Target, a 2Fe-2S ferredoxin-type domain-containing protein from Bdellovibrionales: MPKVIIPQKNMTLDVEVGSNLMQVLLQAGLPVASSCDGDGICSMCRMKISGDVNPPELYEMDSLKRNKCEEGDRLSCQISITQDITVHTKYW

Starting nanobody, numbered sequentially along the chain: DVQLQASGGGSVQAGGSLRLSCVASQNIFSTARAGWYRQVPGSQRERVALIVGNVRVYAGSVEGRFTISRDNAKNSIYLQMNNLKPEDSAVYYCRAEDDNEYWGQGTQVTVSS

All structures and binding effects here come from computed models of the complex, not from measurements.

## Trial 1: R33Y

The starting nanobody is the first reference. What happens when its CDR1 arginine becomes tyrosine, in the swap R33Y?

Result: Predicted binding is greatly reduced. R33 hydrogen-bonds to the backbone of target Q27, whereas the tyrosine variant cannot be placed reliably on the target. A rigid, neutral ring may suit this spot less than a flexible, positive side chain.

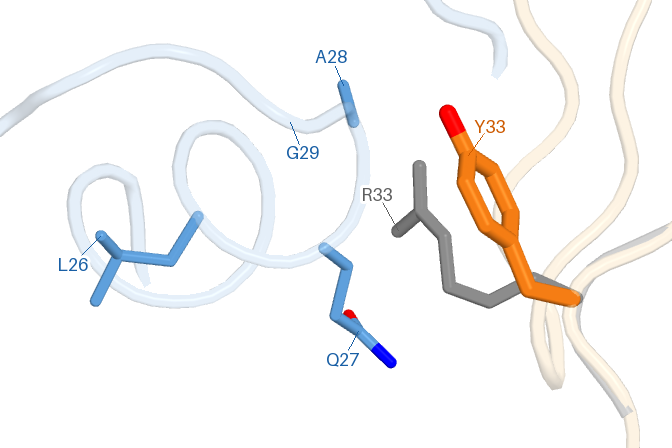
R33Y laid onto the reference pose near target Q27 and A28, with the old side chain gray, the new one orange and target residues blue. These views use one predicted model apiece and draw its polar contacts as dashes; the text counts only contacts that most of the models share.

## Trial 2: Y58F

How does Y58F, which removes a hydroxyl from the binder's CDR2, compare?

Result: Predicted binding is essentially unchanged, so the reference keeps Y58. Both residues form a backbone-to-backbone hydrogen bond with T12, in a target strand. That bond uses no side-chain atoms, and the hydroxyl appears dispensable.

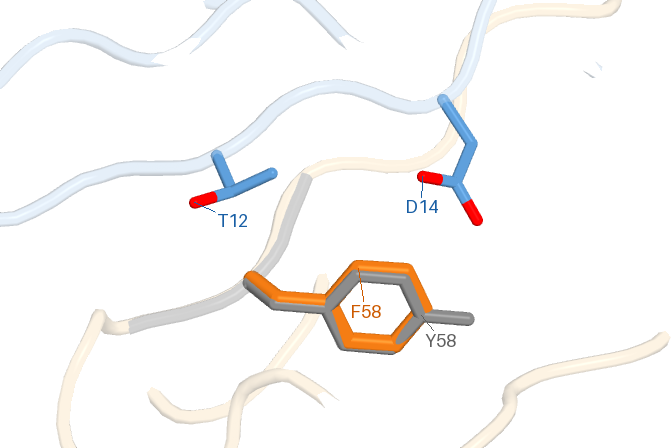
Y58F beside target T12 and D14.

## Trial 3: R56G

What follows from R56G, which removes a CDR2 side chain altogether?

Result: The swap is predicted to diminish binding sharply. R56 pairs its backbone with that of target D14, but the variant has no dependable bound position. Glycine could make the same bond, so its flexibility, or the loss of positive charge near the acidic D14, may be responsible.

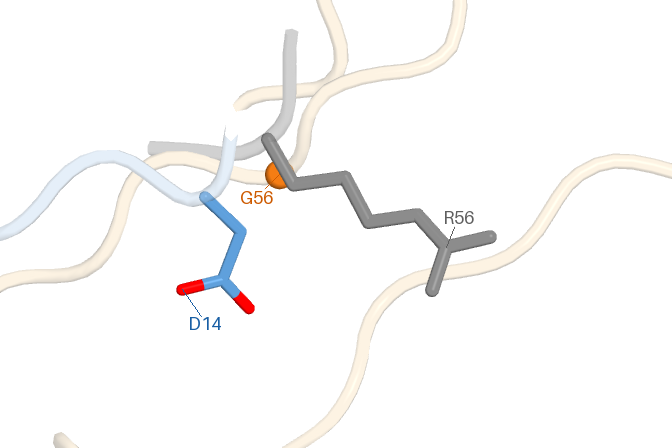
R56G laid onto the reference pose, with target D14.

## Trial 4: Y58D

What does a small, acidic residue do in CDR2, as in Y58D?

Result: Predicted binding is much reduced. The reference's backbone bond to target T12 gives way to an uncertain placement of the whole binder. Aspartate removes the ring and puts negative charge near target D14, and either change could unsettle the pairing.

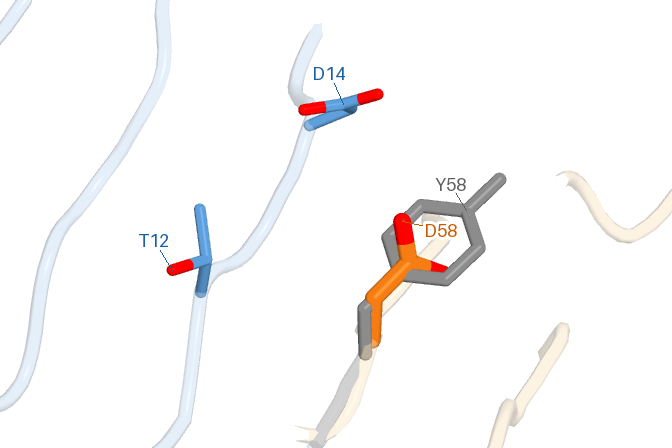
Y58D laid onto the reference pose, with target T12 and D14.

## Trial 5: N54W

How does the binder respond to tryptophan in CDR2, through N54W?

Result: N54W is predicted to diminish binding severely. N54 rests against E16, in a target loop, and hydrogen-bonds to it. With tryptophan, the model finds no convincing arrangement. A bulky ring is probably a poor substitute for a small amide beside this carboxylate.

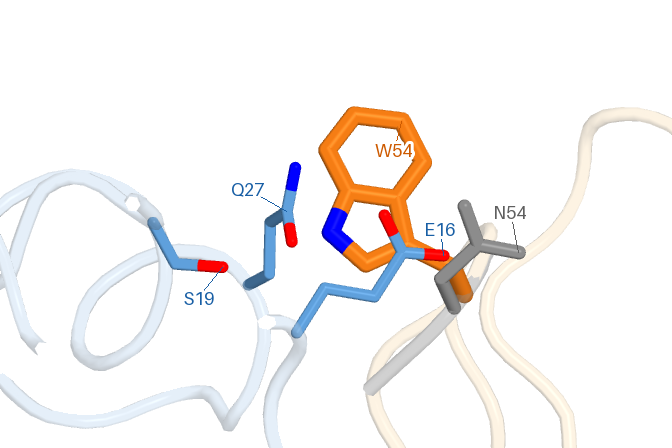
N54W with target E16, S19 and Q27.

## Trial 6: V55Q

What is the effect of V55Q, a longer and more polar CDR2 residue?

Result: Predicted binding is reduced by a wide margin. V55 nestles against target L13, V15 and V24, a nonpolar patch spanning strand, loop and helix. The variant yields no trustworthy complex, plausibly because these side chains offer a buried amide no hydrogen-bond partners.

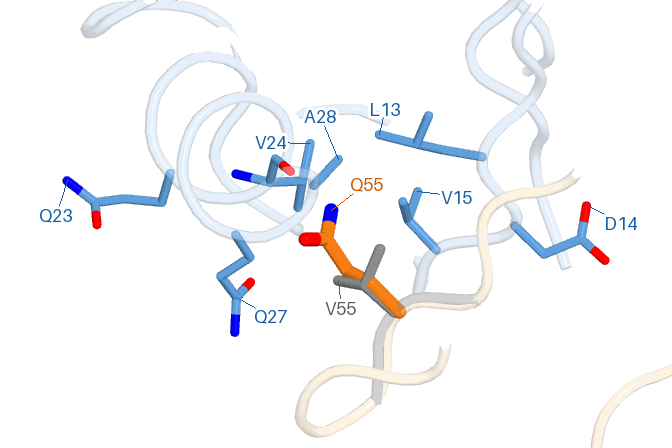
V55Q laid onto the reference pose, with target L13, V15 and V24.

## Trial 7: R56P

How does CDR2 fare with proline, introduced by R56P?

Result: A large reduction in binding is predicted. R56 has its backbone bond to target D14, while the proline variant's position is unresolved. Proline lacks a backbone NH and restricts the chain's shape, which can disrupt strand pairing. Like glycine, it also removes the positive charge, so the cause is not isolated.

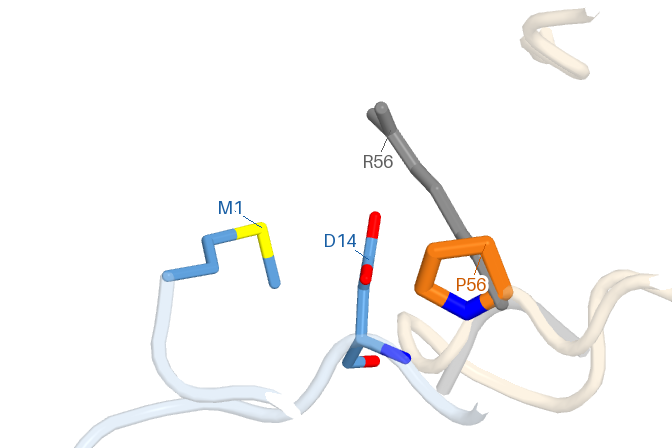
R56P laid onto the reference pose, with target M1 and D14.

## Trial 8: N54L

What happens with N54L, a nonpolar CDR2 residue of similar size?

Result: Predicted binding is reduced. Leucine still lies against target E16 but cannot make the hydrogen bond that asparagine does. Together with the tryptophan result, this suggests that the site favors a compact polar partner.

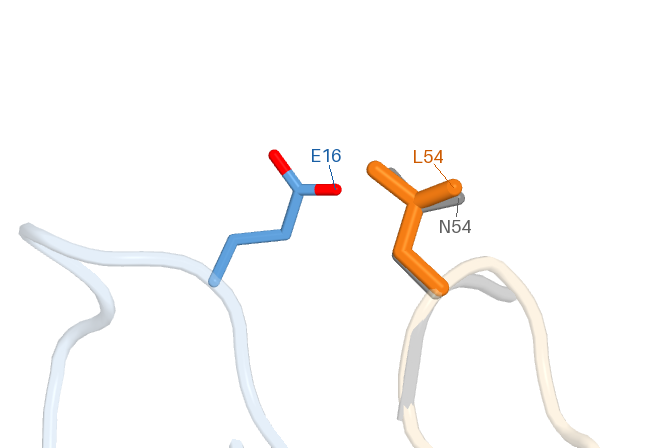
N54L beside target E16.

## Trial 9: R33F

How does phenylalanine perform in CDR1, through R33F?

Result: This swap is predicted to diminish binding greatly. Arginine's bond to the backbone of target Q27 is gone, and no credible binding arrangement emerges. Rings with and without a hydroxyl fare alike, pointing to their shape or their lack of charge.

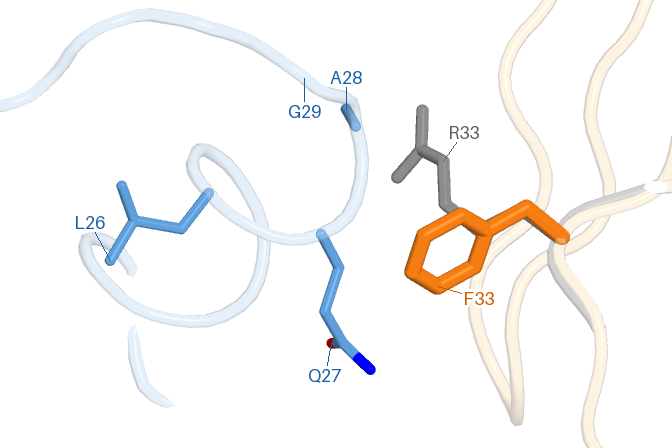
R33F laid onto the reference pose, with target Q27 and A28.

## Trial 10: V57Y

What comes of enlarging a CDR2 valine with V57Y?

Result: Predicted binding is heavily reduced. V57 fits against target L13 and A28, between a strand and a helix. The tyrosine variant cannot be positioned with confidence, perhaps because its ring is too large for that space.

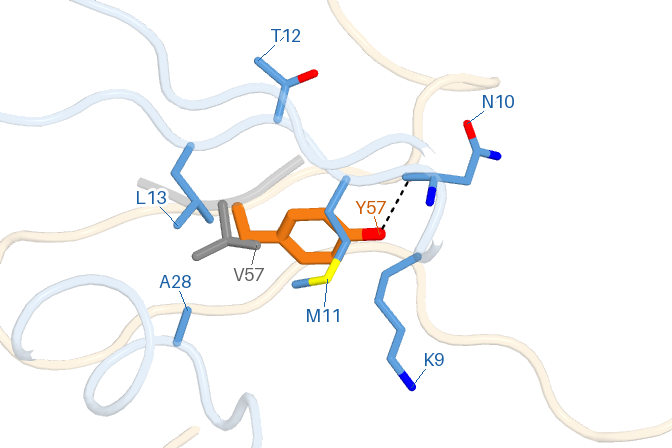
V57Y with target M11, L13 and A28.

## Trial 11: R33K

What does R33K, exchanging one basic CDR1 residue for another, do?

Result: The swap is predicted to boost binding, and the K33 design becomes the reference. Lysine gives up arginine's hydrogen bond to target Q27 and makes no persistent target contact, so contacts do not explain the gain. The bond is evidently dispensable. What K33 and R33 share, and the rings lack, is flexibility and positive charge.

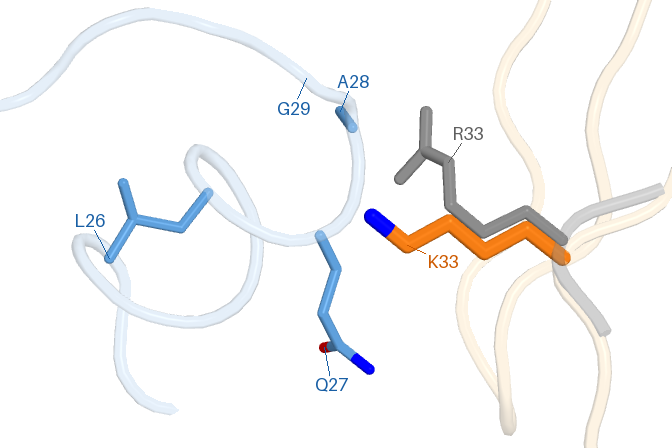
R33K near target Q27, A28 and G29.

## Trial 12: V57I

With K33 in place, what is the effect of adding one carbon in CDR2, through V57I?

Result: Predicted binding is about unchanged, and V57 stays. Isoleucine touches target L13 and A28 just as valine does. Both are branched and nonpolar, and the extra carbon seems to fit without adding anything useful.

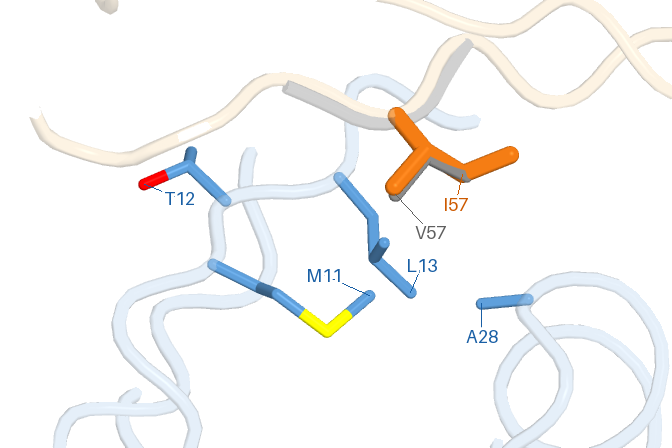
V57I with target L13 and A28.

## Trial 13: A59Y

How does A59Y, replacing a small CDR2 residue with an aromatic one, compare?

Result: Predicted binding is improved, and the reference now carries K33 and Y59. Alanine only grazes target N10, while tyrosine lies against target M11. Methionine's flexible, sulfur-containing side chain pairs well with aromatic rings, so this added contact probably accounts for the gain.

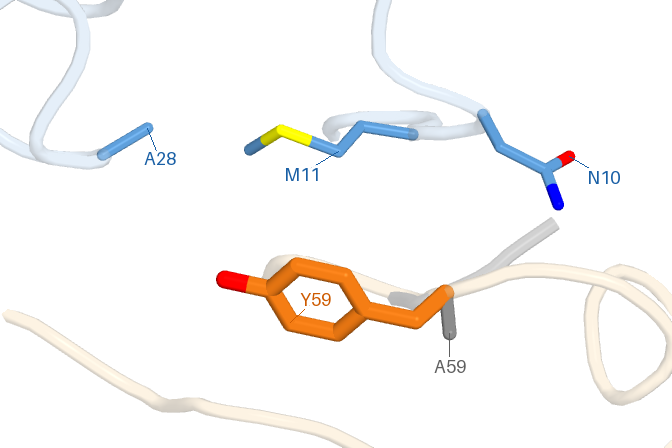
A59Y with target N10 and M11.

## Trial 14: Y58L

What happens when leucine replaces the neighboring CDR2 tyrosine, in Y58L?

Result: Y58L is predicted to diminish binding. The backbone bond to target T12 survives, and binder V57 even gains contact with target M11, so the contacts offer no clear cause. Since phenylalanine is tolerated, an aromatic ring may support this stretch better than leucine can.

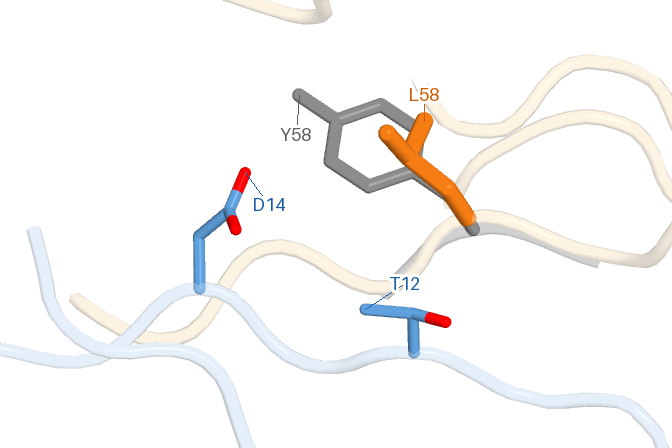
Y58L beside target T12 and D14.

## Trial 15: K33R

With Y59 present, what does returning CDR1 to arginine through K33R do?

Result: Predicted binding is effectively unchanged, so K33 remains. Lysine only brushes target Q27, whereas arginine restores the hydrogen bond to its backbone, with no clear benefit. Lysine's earlier advantage is not apparent in this background, and either basic residue seems to serve.

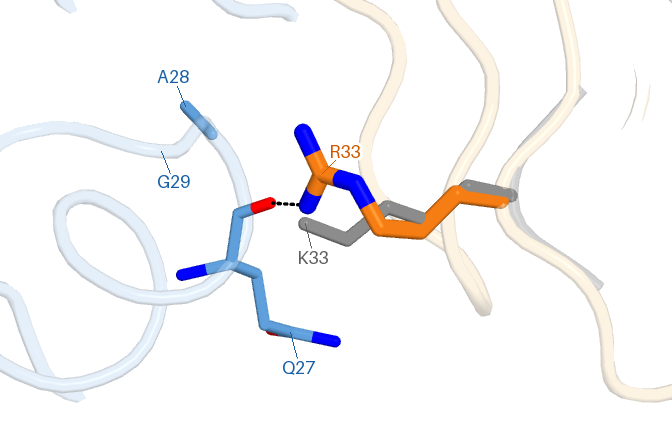
K33R near target Q27, A28 and G29.

## Trial 16: V57T

What follows from V57T, which trades a CDR2 methyl group for a hydroxyl?

Result: Binding is predicted to be reduced. Valine contacts target L13 and A28, while threonine keeps L13, picks up M11 and loses A28. The two residues are nearly the same shape, so the polar hydroxyl is the likely misfit in these nonpolar surroundings.

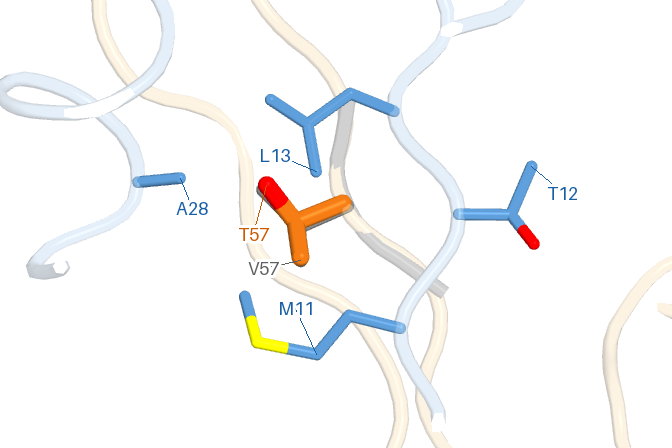
V57T with target M11, L13 and A28.

## Trial 17: Y58F

How does the CDR2 swap Y58F behave alongside K33 and Y59?

Result: Predicted binding is again nearly unchanged, and Y58 is retained. The backbone bond to target T12 is present with either ring. Agreement across two backgrounds strengthens the inference that the hydroxyl contributes little.

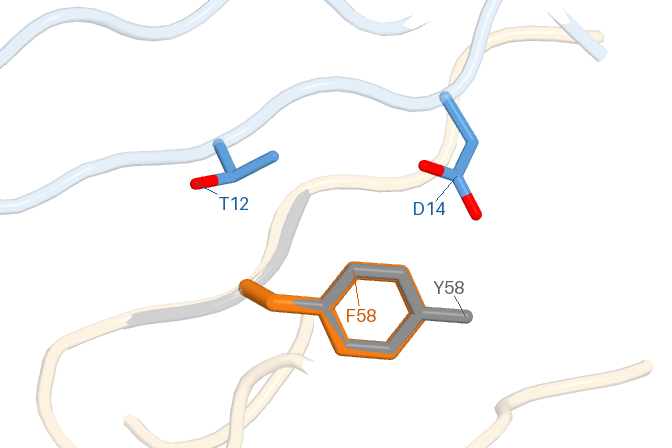
Y58F beside target T12 and D14.

## Trial 18: Y58D

What does the CDR2 swap Y58D do in this same background?

Result: It is predicted to diminish binding strongly. Aspartate keeps the backbone bond to target T12 but sits close to the likewise negative target D14. Binder E63, in the framework, also loses its salt bridge with target K3 and its contact with T12. Repulsion, added to the loss of the ring, may explain why aspartate fares worse than leucine.

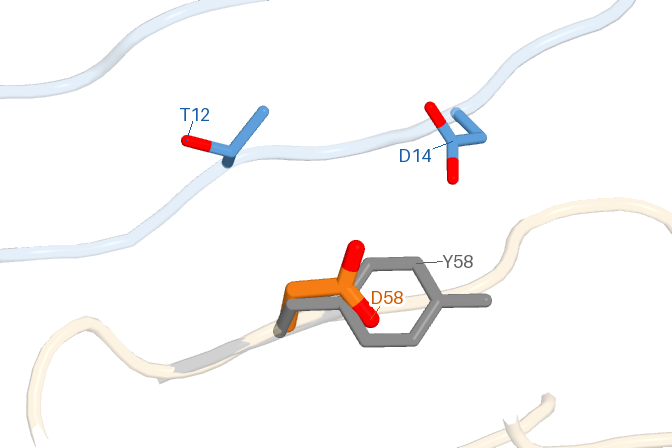
Y58D beside target T12 and D14.

## What the predictions favor

The best design carries R33K and A59Y. Its predicted binding is greatly improved over the start, though the modelled interface is only moderately confident.

Final sequence: DVQLQASGGGSVQAGGSLRLSCVASQNIFSTAKAGWYRQVPGSQRERVALIVGNVRVYYGSVEGRFTISRDNAKNSIYLQMNNLKPEDSAVYYCRAEDDNEYWGQGTQVTVSS

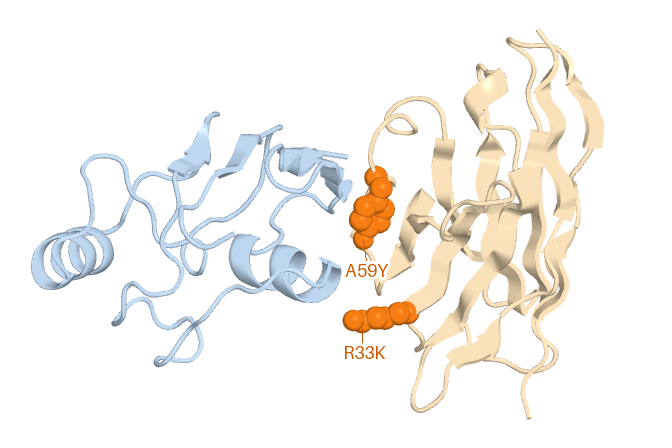
The whole final complex, with the target pale blue, the binder pale orange and the side chains that differ from the start as orange spheres.

The predictions favor a binder whose CDR2 runs along the target's strand, with the backbones of binder R56, Y58 and framework G60 bonding to target D14, T12 and N10, respectively. Side chains matter even here: arginine is preferred to glycine or proline at 56, and tyrosine or phenylalanine to leucine at 58.

Modest nonpolar side chains suit the adjoining surface. Binder V55 covers target L13, V15, V24 and Q27, and valine or isoleucine at 57 meets target L13 and A28. Tyrosine at 59 extends the contact over target M11.

At the edges, the models favor a small polar residue at binder 54 for target E16, and lysine or arginine at 33. Binder V52 against target Q27 and the salt bridge from binder E63 to target K3 also contribute contacts, though neither binder position was varied.

The changes to avoid, on these predictions, are aromatic rings at 33, 54 and 57, leucine at 54 and 58, polar residues at 55 and 57, glycine or proline at 56, and negative charge at 58 beside target D14.